Interviewer: How does a small helical binder grip a site that mixes oily side chains, charges and exposed backbone? That is the problem posed by this MoaD/ThiS family protein from Chloroflexota.

The target sequence: MKIEVNLVAAYKLIAQKGRLTLELPEKSSVHDVIKAVVKTAPALKSHWLEKDGSPSQQLHPFLNGDDVSTLSEGLNTCLETGDSLEFIPPLSGG

The starting binder: GREEAERLIDEFEREVEDADDDEVSPRSRRLLRRVVRKMRELYDDDDSPISDQELANIAESALRFFRLHYLHRSGGKEPFERQMRDFLRNN

In silico complex, binder last:
């Protein structure tokens, strides 16, 4: 199935790409997308993953405009072809 | 860079001011306005430690979170409002 991923602001610059189309197995989750994006754009690893490989608590994915943290399955939410995920970095200052 | 930062700050301010009271409470609008003012202060400050590209990135994140949390009402606003307060405190 095909999943669209949008990387904005600092993530777009770190990855050197603002949009990816991923081919993933059926019933892949948001968590599986996070792993696939890091594999495609390794520079995101230190921003998106903890040392143990788990997703950072500061990661804010939006699935078709919905905050994934508000969904009953959270990062384990299964995806469908044509779904879109957007990743927005937290505000940061100097 | 600099032109990008200006456009994104302007767009963020416009959307904050154009949102109605059902989308943005008066209290939230005051917080958002303080963030816009701080971004403009950083933009105008030649001695700012924040680069023009870094400011553009901050403005883009703020605009995207604003659209999702306030205009599309996707989830609670509290984490974003905390980020805004942290931004104001640290700059």
């Amino acid at each position: 199935m095909k999943i669209e991923v949008n990387l904005v602001a600092a993530y777009k610059l770190i990855a050197q790409k603002g949009r990816l189309t991923l081919e993933l197995p059926e019933k892949s989750s948001v968590h599986d997308v996070i792993k696939a994006v890091v594999k495609t754009a390794p520079a995101l690893k230190s921003h998106w993953l903890e040392k143990d490989g788990s997703p950072s608590q500061q990661l804010h994915p939006f699935l078709n405009g919905d905050d994934v943290s508000t969904l009953s399955e959270g990062l384990n939410t299964c995806l469908e072809t044509g779904d879109s995920l957007e990743f927005i970095p937290p505000l940061s200052g100097g | 860079g600099r032109e990008e930062a200006e456009r994104l700050i302007d767009e963020f301010e416009r959307e904050v001011e154009d949102a109605d009271d059902d989308e943005v409470s008066p209290r939230s609008r005051r917080l958002l306005r303080r963030v816009v003012r701080k971004m403009r202060e950083l933009y105008d400050d030649d001695d700012s430690p924040i680069s023009d590209q870094e400011l553009a990135n901050i403005a883009e994140s703020a605009l995207r979170f604003f659209r999702l949390h306030y205009l599309h009402r996707s989830g609670g606003k509290e984490p974003f409002e905390r980020q805004m307060r942290d931004f104001l405190r640290n700059n």

Designer: The structures and outcomes here come from prediction, not measurement. Initially, the binder's third helix lies across target strand residues F62 and E86 and the loop from I88 to L91, with its fourth helix alongside. Each design is compared with the parent, the best so far.

Interviewer: What does Q53L+M84Q do?

Designer: It scores about level with the parent, which stays. In helix 3, leucine rests against target L13 as glutamine did. In helix 4, position 84 gives up only a glancing touch on target L91.

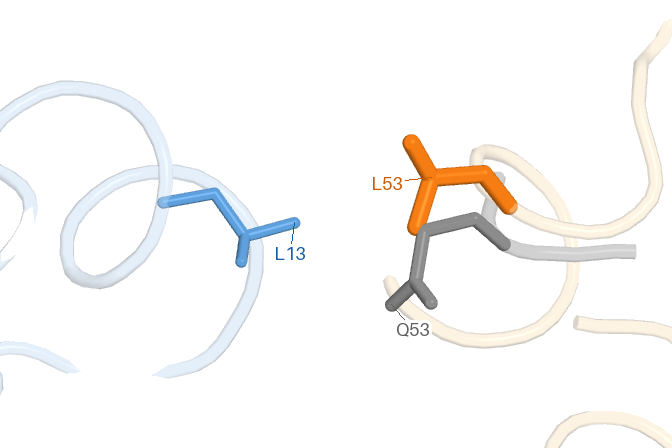
Q53L beside target L13, with the old side chain gray, the new one orange and the target blue. Only one of the repeated predictions is pictured each time, with dashes for its possible hydrogen bonds; a bond that most other predictions lack is treated as absent in the text.

Interviewer: And L68R?

Designer: That is predicted to improve binding, and it becomes the parent. Leucine, in helix 3, only packed against target F62. Arginine keeps that contact, reaches target G65 and forms a salt bridge with target E86. Its hydrocarbon stem and charged tip seem suited to an aromatic ring with an acid nearby.

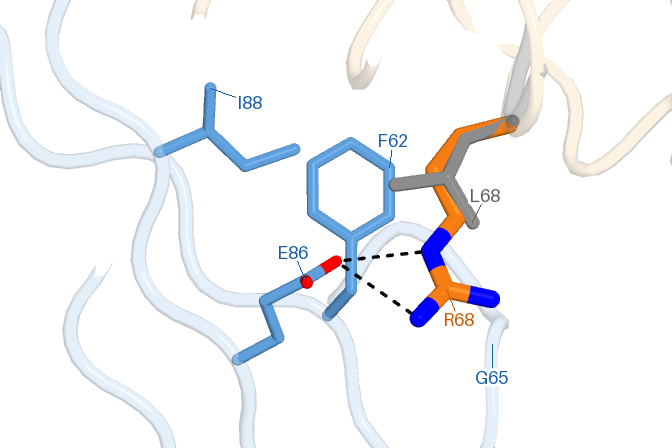
L68R with target F62, G65 and E86.

Interviewer: What about R68I?

Designer: It scores far below the parent. Isoleucine still meets target F62 but loses G65 and the E86 bridge, suggesting that an oily contact alone is a poor substitute for reach and charge.

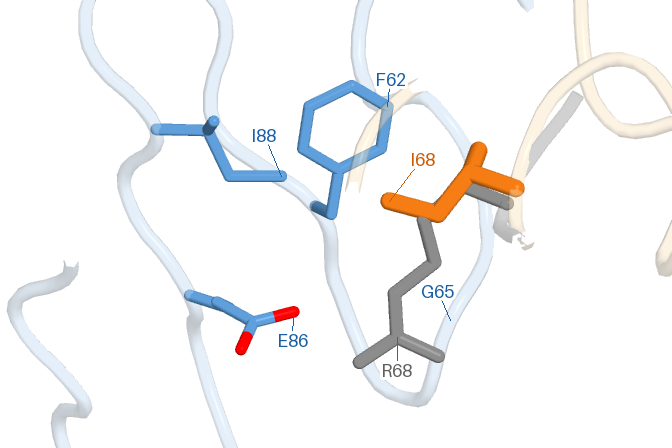
R68I with target F62, G65 and E86.

Interviewer: How does A62M+R68V fare?

Designer: The pair is predicted to impair binding severely. Methionine touches target L91, as alanine did, while valine retains only target F62. The lost salt bridge is a likely cause, though methionine may contribute.

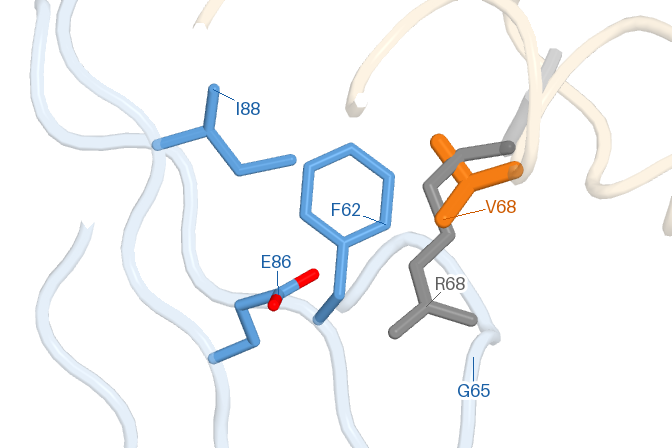
R68V with target F62, G65 and E86.

Interviewer: What happens with E60Q?

Designer: This design scores far below the parent. The helix 3 glutamate accepted a hydrogen bond from the backbone of target A9. Glutamine stays against A9 without that bond, and the binder shifts. The carboxylate may help hold the helix in place near target K12.

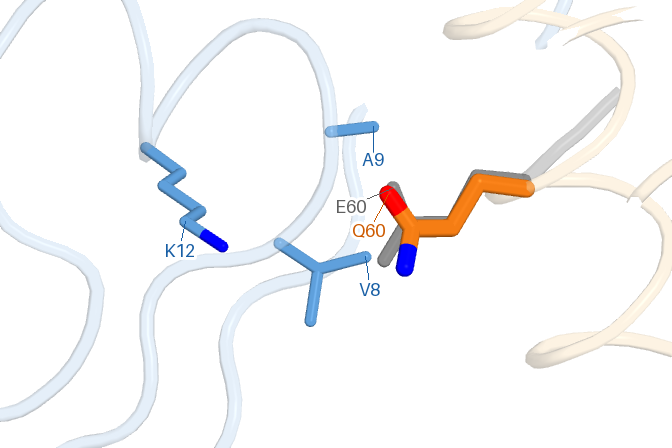
E60Q with target V8, A9 and K12.

Interviewer: And S74H+F80R?

Designer: They are predicted to impair binding greatly. Loop residue S74 lay against target D66, whereas histidine hydrogen-bonds to target H60 and D67. Arginine loses the contact F80 made with target L91. The binder docks differently, so those new bonds are not simple additions, and neither substitution can be singled out.

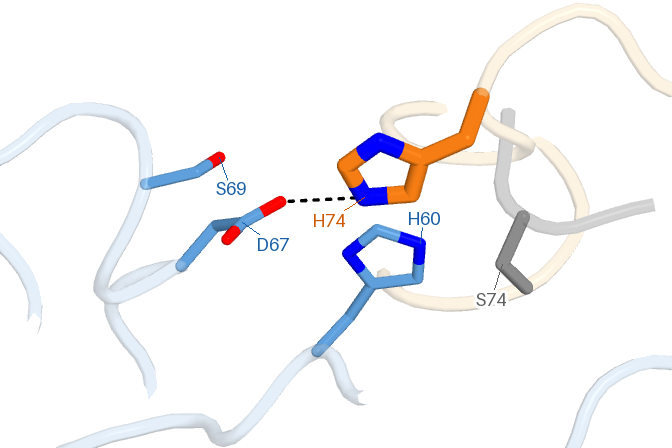
S74H with target H60, D67 and S69, the old binder overlaid on the new pose.

Interviewer: What comes of I58L+Q83A?

Designer: The result scores far below the parent. Leucine preserves the contact with target L91. However, Q83 in helix 4 packed against target P90 and hydrogen-bonded to the L91 backbone, which alanine's methyl group cannot do. That loss is the likelier explanation, although the pair does not isolate it.

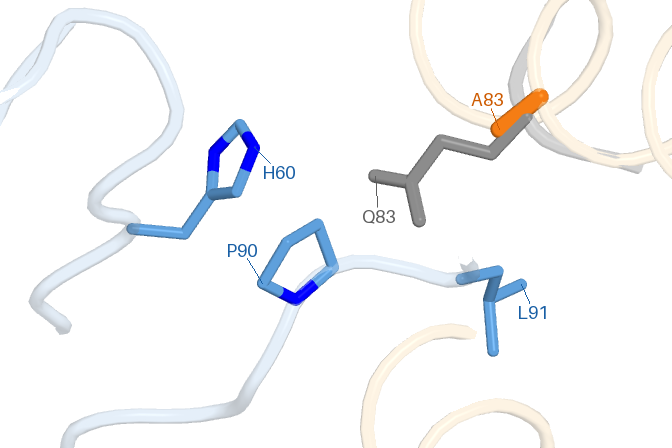
Q83A with target H60, P90 and L91.

Interviewer: How about H69D?

Designer: It is predicted to impair binding sharply. Histidine, in helix 3, lay against target F62 and D67. Aspartate gives up that packing and puts a negative charge near D67, probably adding repulsion.

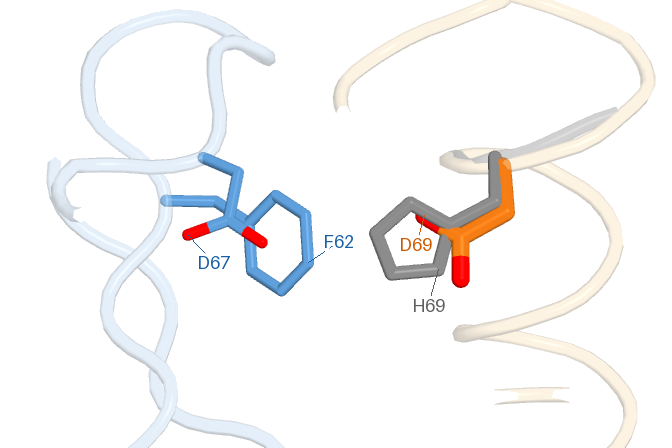
H69D with target F62 and D67.

Interviewer: Where does R64E+R68L land?

Designer: It scores below the parent. Both arginines formed salt bridges with target E86. Now leucine keeps only the packing, and glutamate sets its like charge beside E86. Lost attraction and new repulsion could both matter.

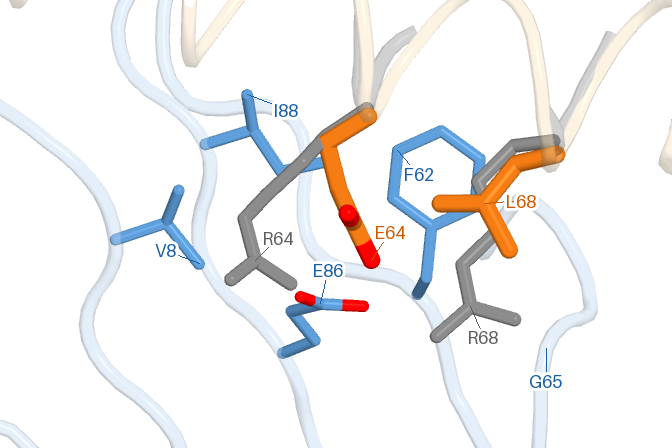
R64E+R68L with target V8, F62, E86 and I88.

Interviewer: What about F65A+R68A?

Designer: Together they are predicted to impair binding heavily. Binder F65 sat among target H60, F62, I88, P89 and L91, while alanine merely grazes I88. The E86 bridge from position 68 also goes, so the ring's own contribution remains unresolved.

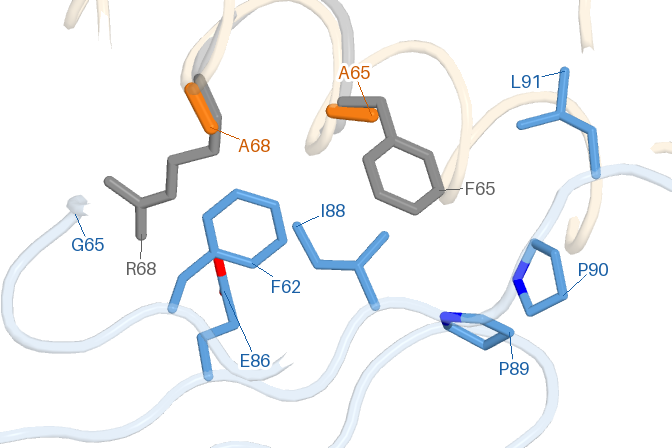
F65A+R68A with target F62, E86, I88, P89 and L91.

Interviewer: And E54R+P79R?

Designer: This design scores above the parent and replaces it. Neither original residue touched the target consistently. R54, in helix 3, now hydrogen-bonds to the backbone of target G94. R79, in helix 4, bonds to the backbone of target Q57 and lies against H60. Binder H72 also gains bonds to target G65 and D66. Long hydrogen-bond donors appear to widen the interface, though the credit cannot be divided.

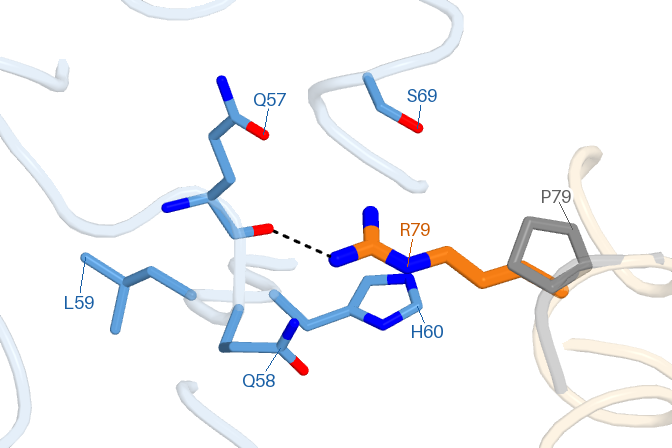
P79R with target Q57 and H60.

Interviewer: What does S74D+R79E do?

Designer: It scores far below the parent. Aspartate keeps serine's bond to the backbone of target D67 but brings a like charge close to that residue. Glutamate still touches target H60 but loses the Q57 bond. Either acid could be responsible.

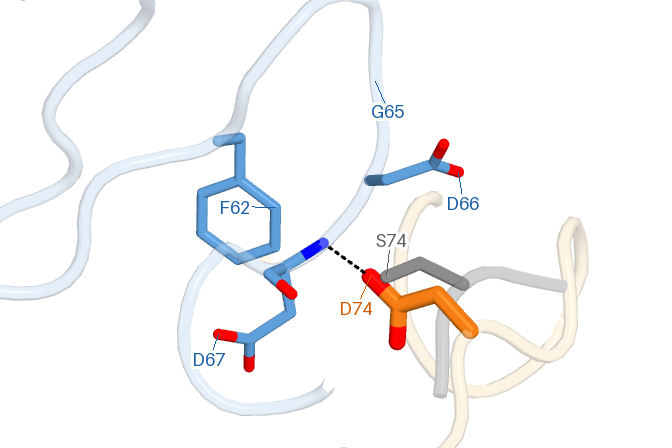
S74D with target G65, D66 and D67.

Interviewer: And R79F?

Designer: The substitution is predicted to impair binding greatly. Phenylalanine packs against target H60 but cannot donate arginine's hydrogen bond to Q57. Extra contacts with target L91 elsewhere evidently do not compensate.

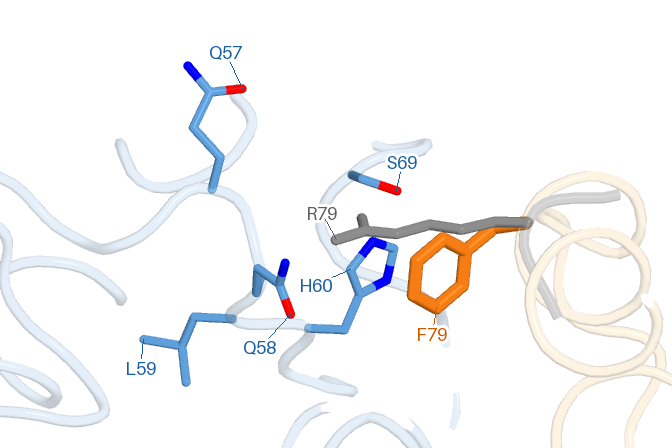
R79F with target Q57 and H60.

Interviewer: How does Q83H compare?

Designer: It scores below the parent. Histidine loses glutamine's packing against target P90 and L91, along with the backbone bond. Although polar, the ring probably lacks the flexible amide's geometry.

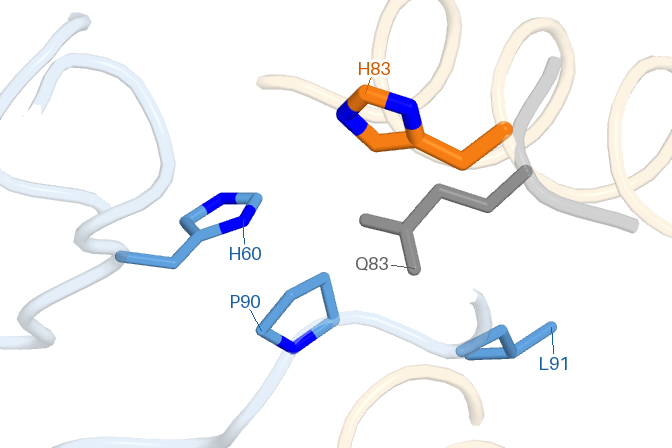
Q83H with target H60, P90 and L91.

Interviewer: What about R79Q?

Designer: It scores roughly even with the parent, so R79 stays. Glutamine keeps the packing against target H60 and hydrogen-bonds to it instead of Q57. Given the phenylalanine result, donating a hydrogen bond seems more important here than positive charge.

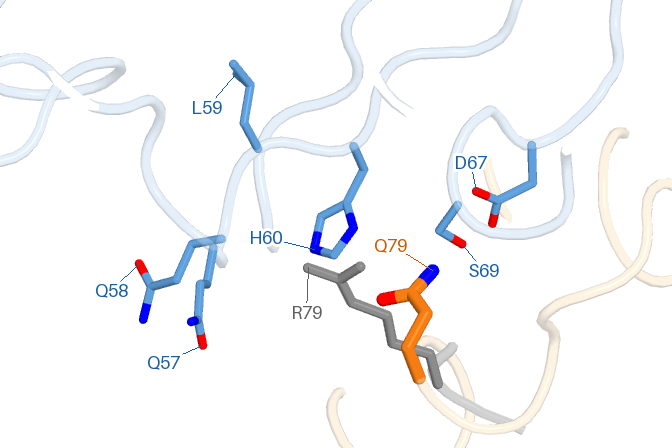
R79Q with target Q57 and H60.

Interviewer: And R68P+F87L?

Designer: That pair scores far below the parent. Proline retains target F62, loses G65 and E86, and may distort helix 3. Position 87, in helix 4, sheds only a faint contact with target L91, making proline the stronger suspect.

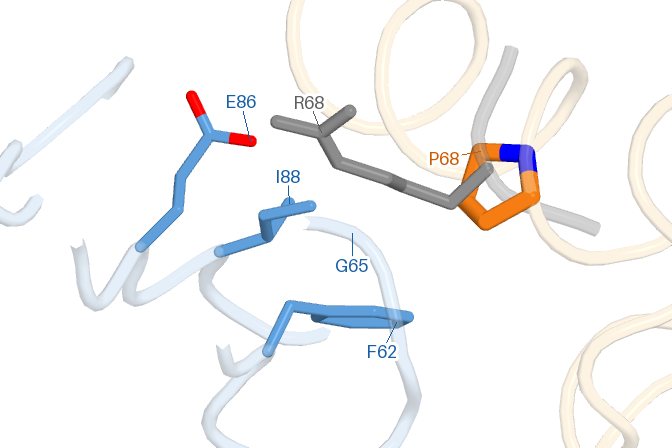
R68P with target F62, G65 and E86.

Interviewer: What happens with R64A+H69Y?

Designer: They are predicted to improve binding and are carried forward. Tyrosine keeps histidine's packing against target F62 and D67 and adds a hydrogen bond to D67. Alanine still touches target I88 but gives up V8 and E86, while binder E60 picks up target V8 and a salt bridge with K12. Neither substitution is tested alone, but the bridge from position 64 looks dispensable when R68 and Y69 are present.

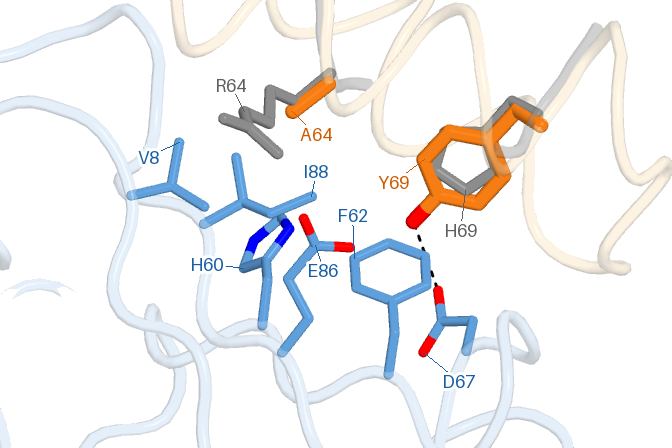
R64A+H69Y with target F62, D67, E86 and I88.

Interviewer: And R54Y+G76N?

Designer: This scores below the parent. Tyrosine keeps the bond that arginine makes in this parent to the backbone of target S92, and touches G93 instead of G94. Loop position 76 only brushes target D67 and T70 either way. These small contact changes do not clearly explain the drop.

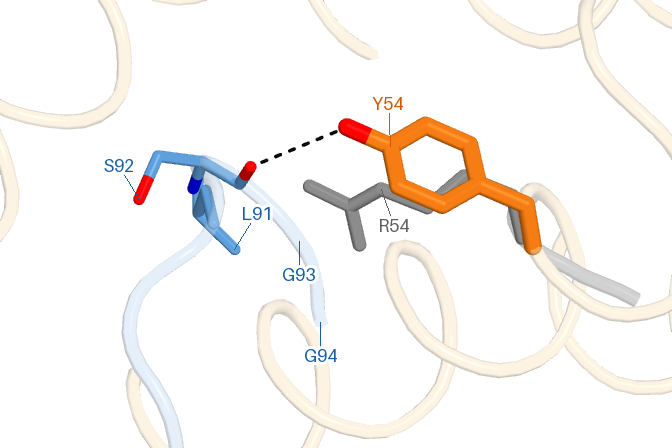
R54Y with target S92, G93 and G94.

Interviewer: Which design is best overall?

Designer: The one carrying E54R+R64A+L68R+H69Y+P79R. It scores far above the start and has a confidently predicted interface.

Its sequence: GREEAERLIDEFEREVEDADDDEVSPRSRRLLRRVVRKMRELYDDDDSPISDQRLANIAESALAFFRRYYLHRSGGKERFERQMRDFLRNN

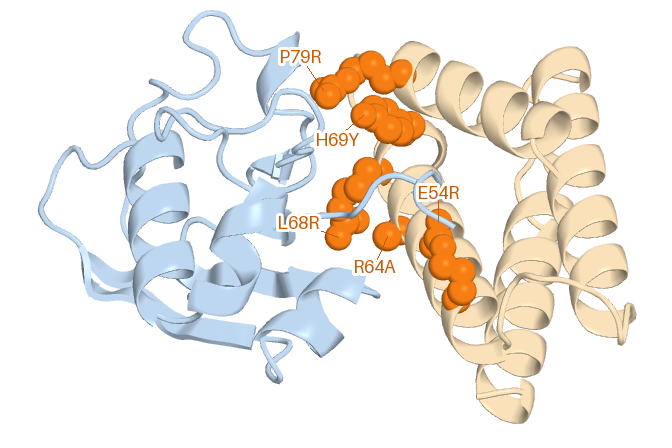
The final complex, with the target pale blue, the binder pale orange and side chains that differ from the start as orange spheres.

Interviewer: So what does this target want from a binder?

Designer: The predictions favor a hydrophobic center surrounded by well-placed polar groups. Helix 3 carries most of it, with F65 seated between target F62 and the I88 to L91 loop, and arginine at 68 spanning target F62 and E86. They also favor glutamate at 60, near target A9 and K12, and glutamine at 83 for the target's L91 backbone. Position 79 suits a flexible donor, arginine or glutamine, beside target H60. Tyrosine at 69, alanine at 64 and arginine at 54 are supported only in combinations.

They disfavor replacing R68 with uncharged hydrophobic residues, putting phenylalanine at 79 or histidine at 83, and removing the charge at 60. Acids facing the target's own acids also look best avoided, most clearly at 69 and, on evidence from pairs, at 64 and 74.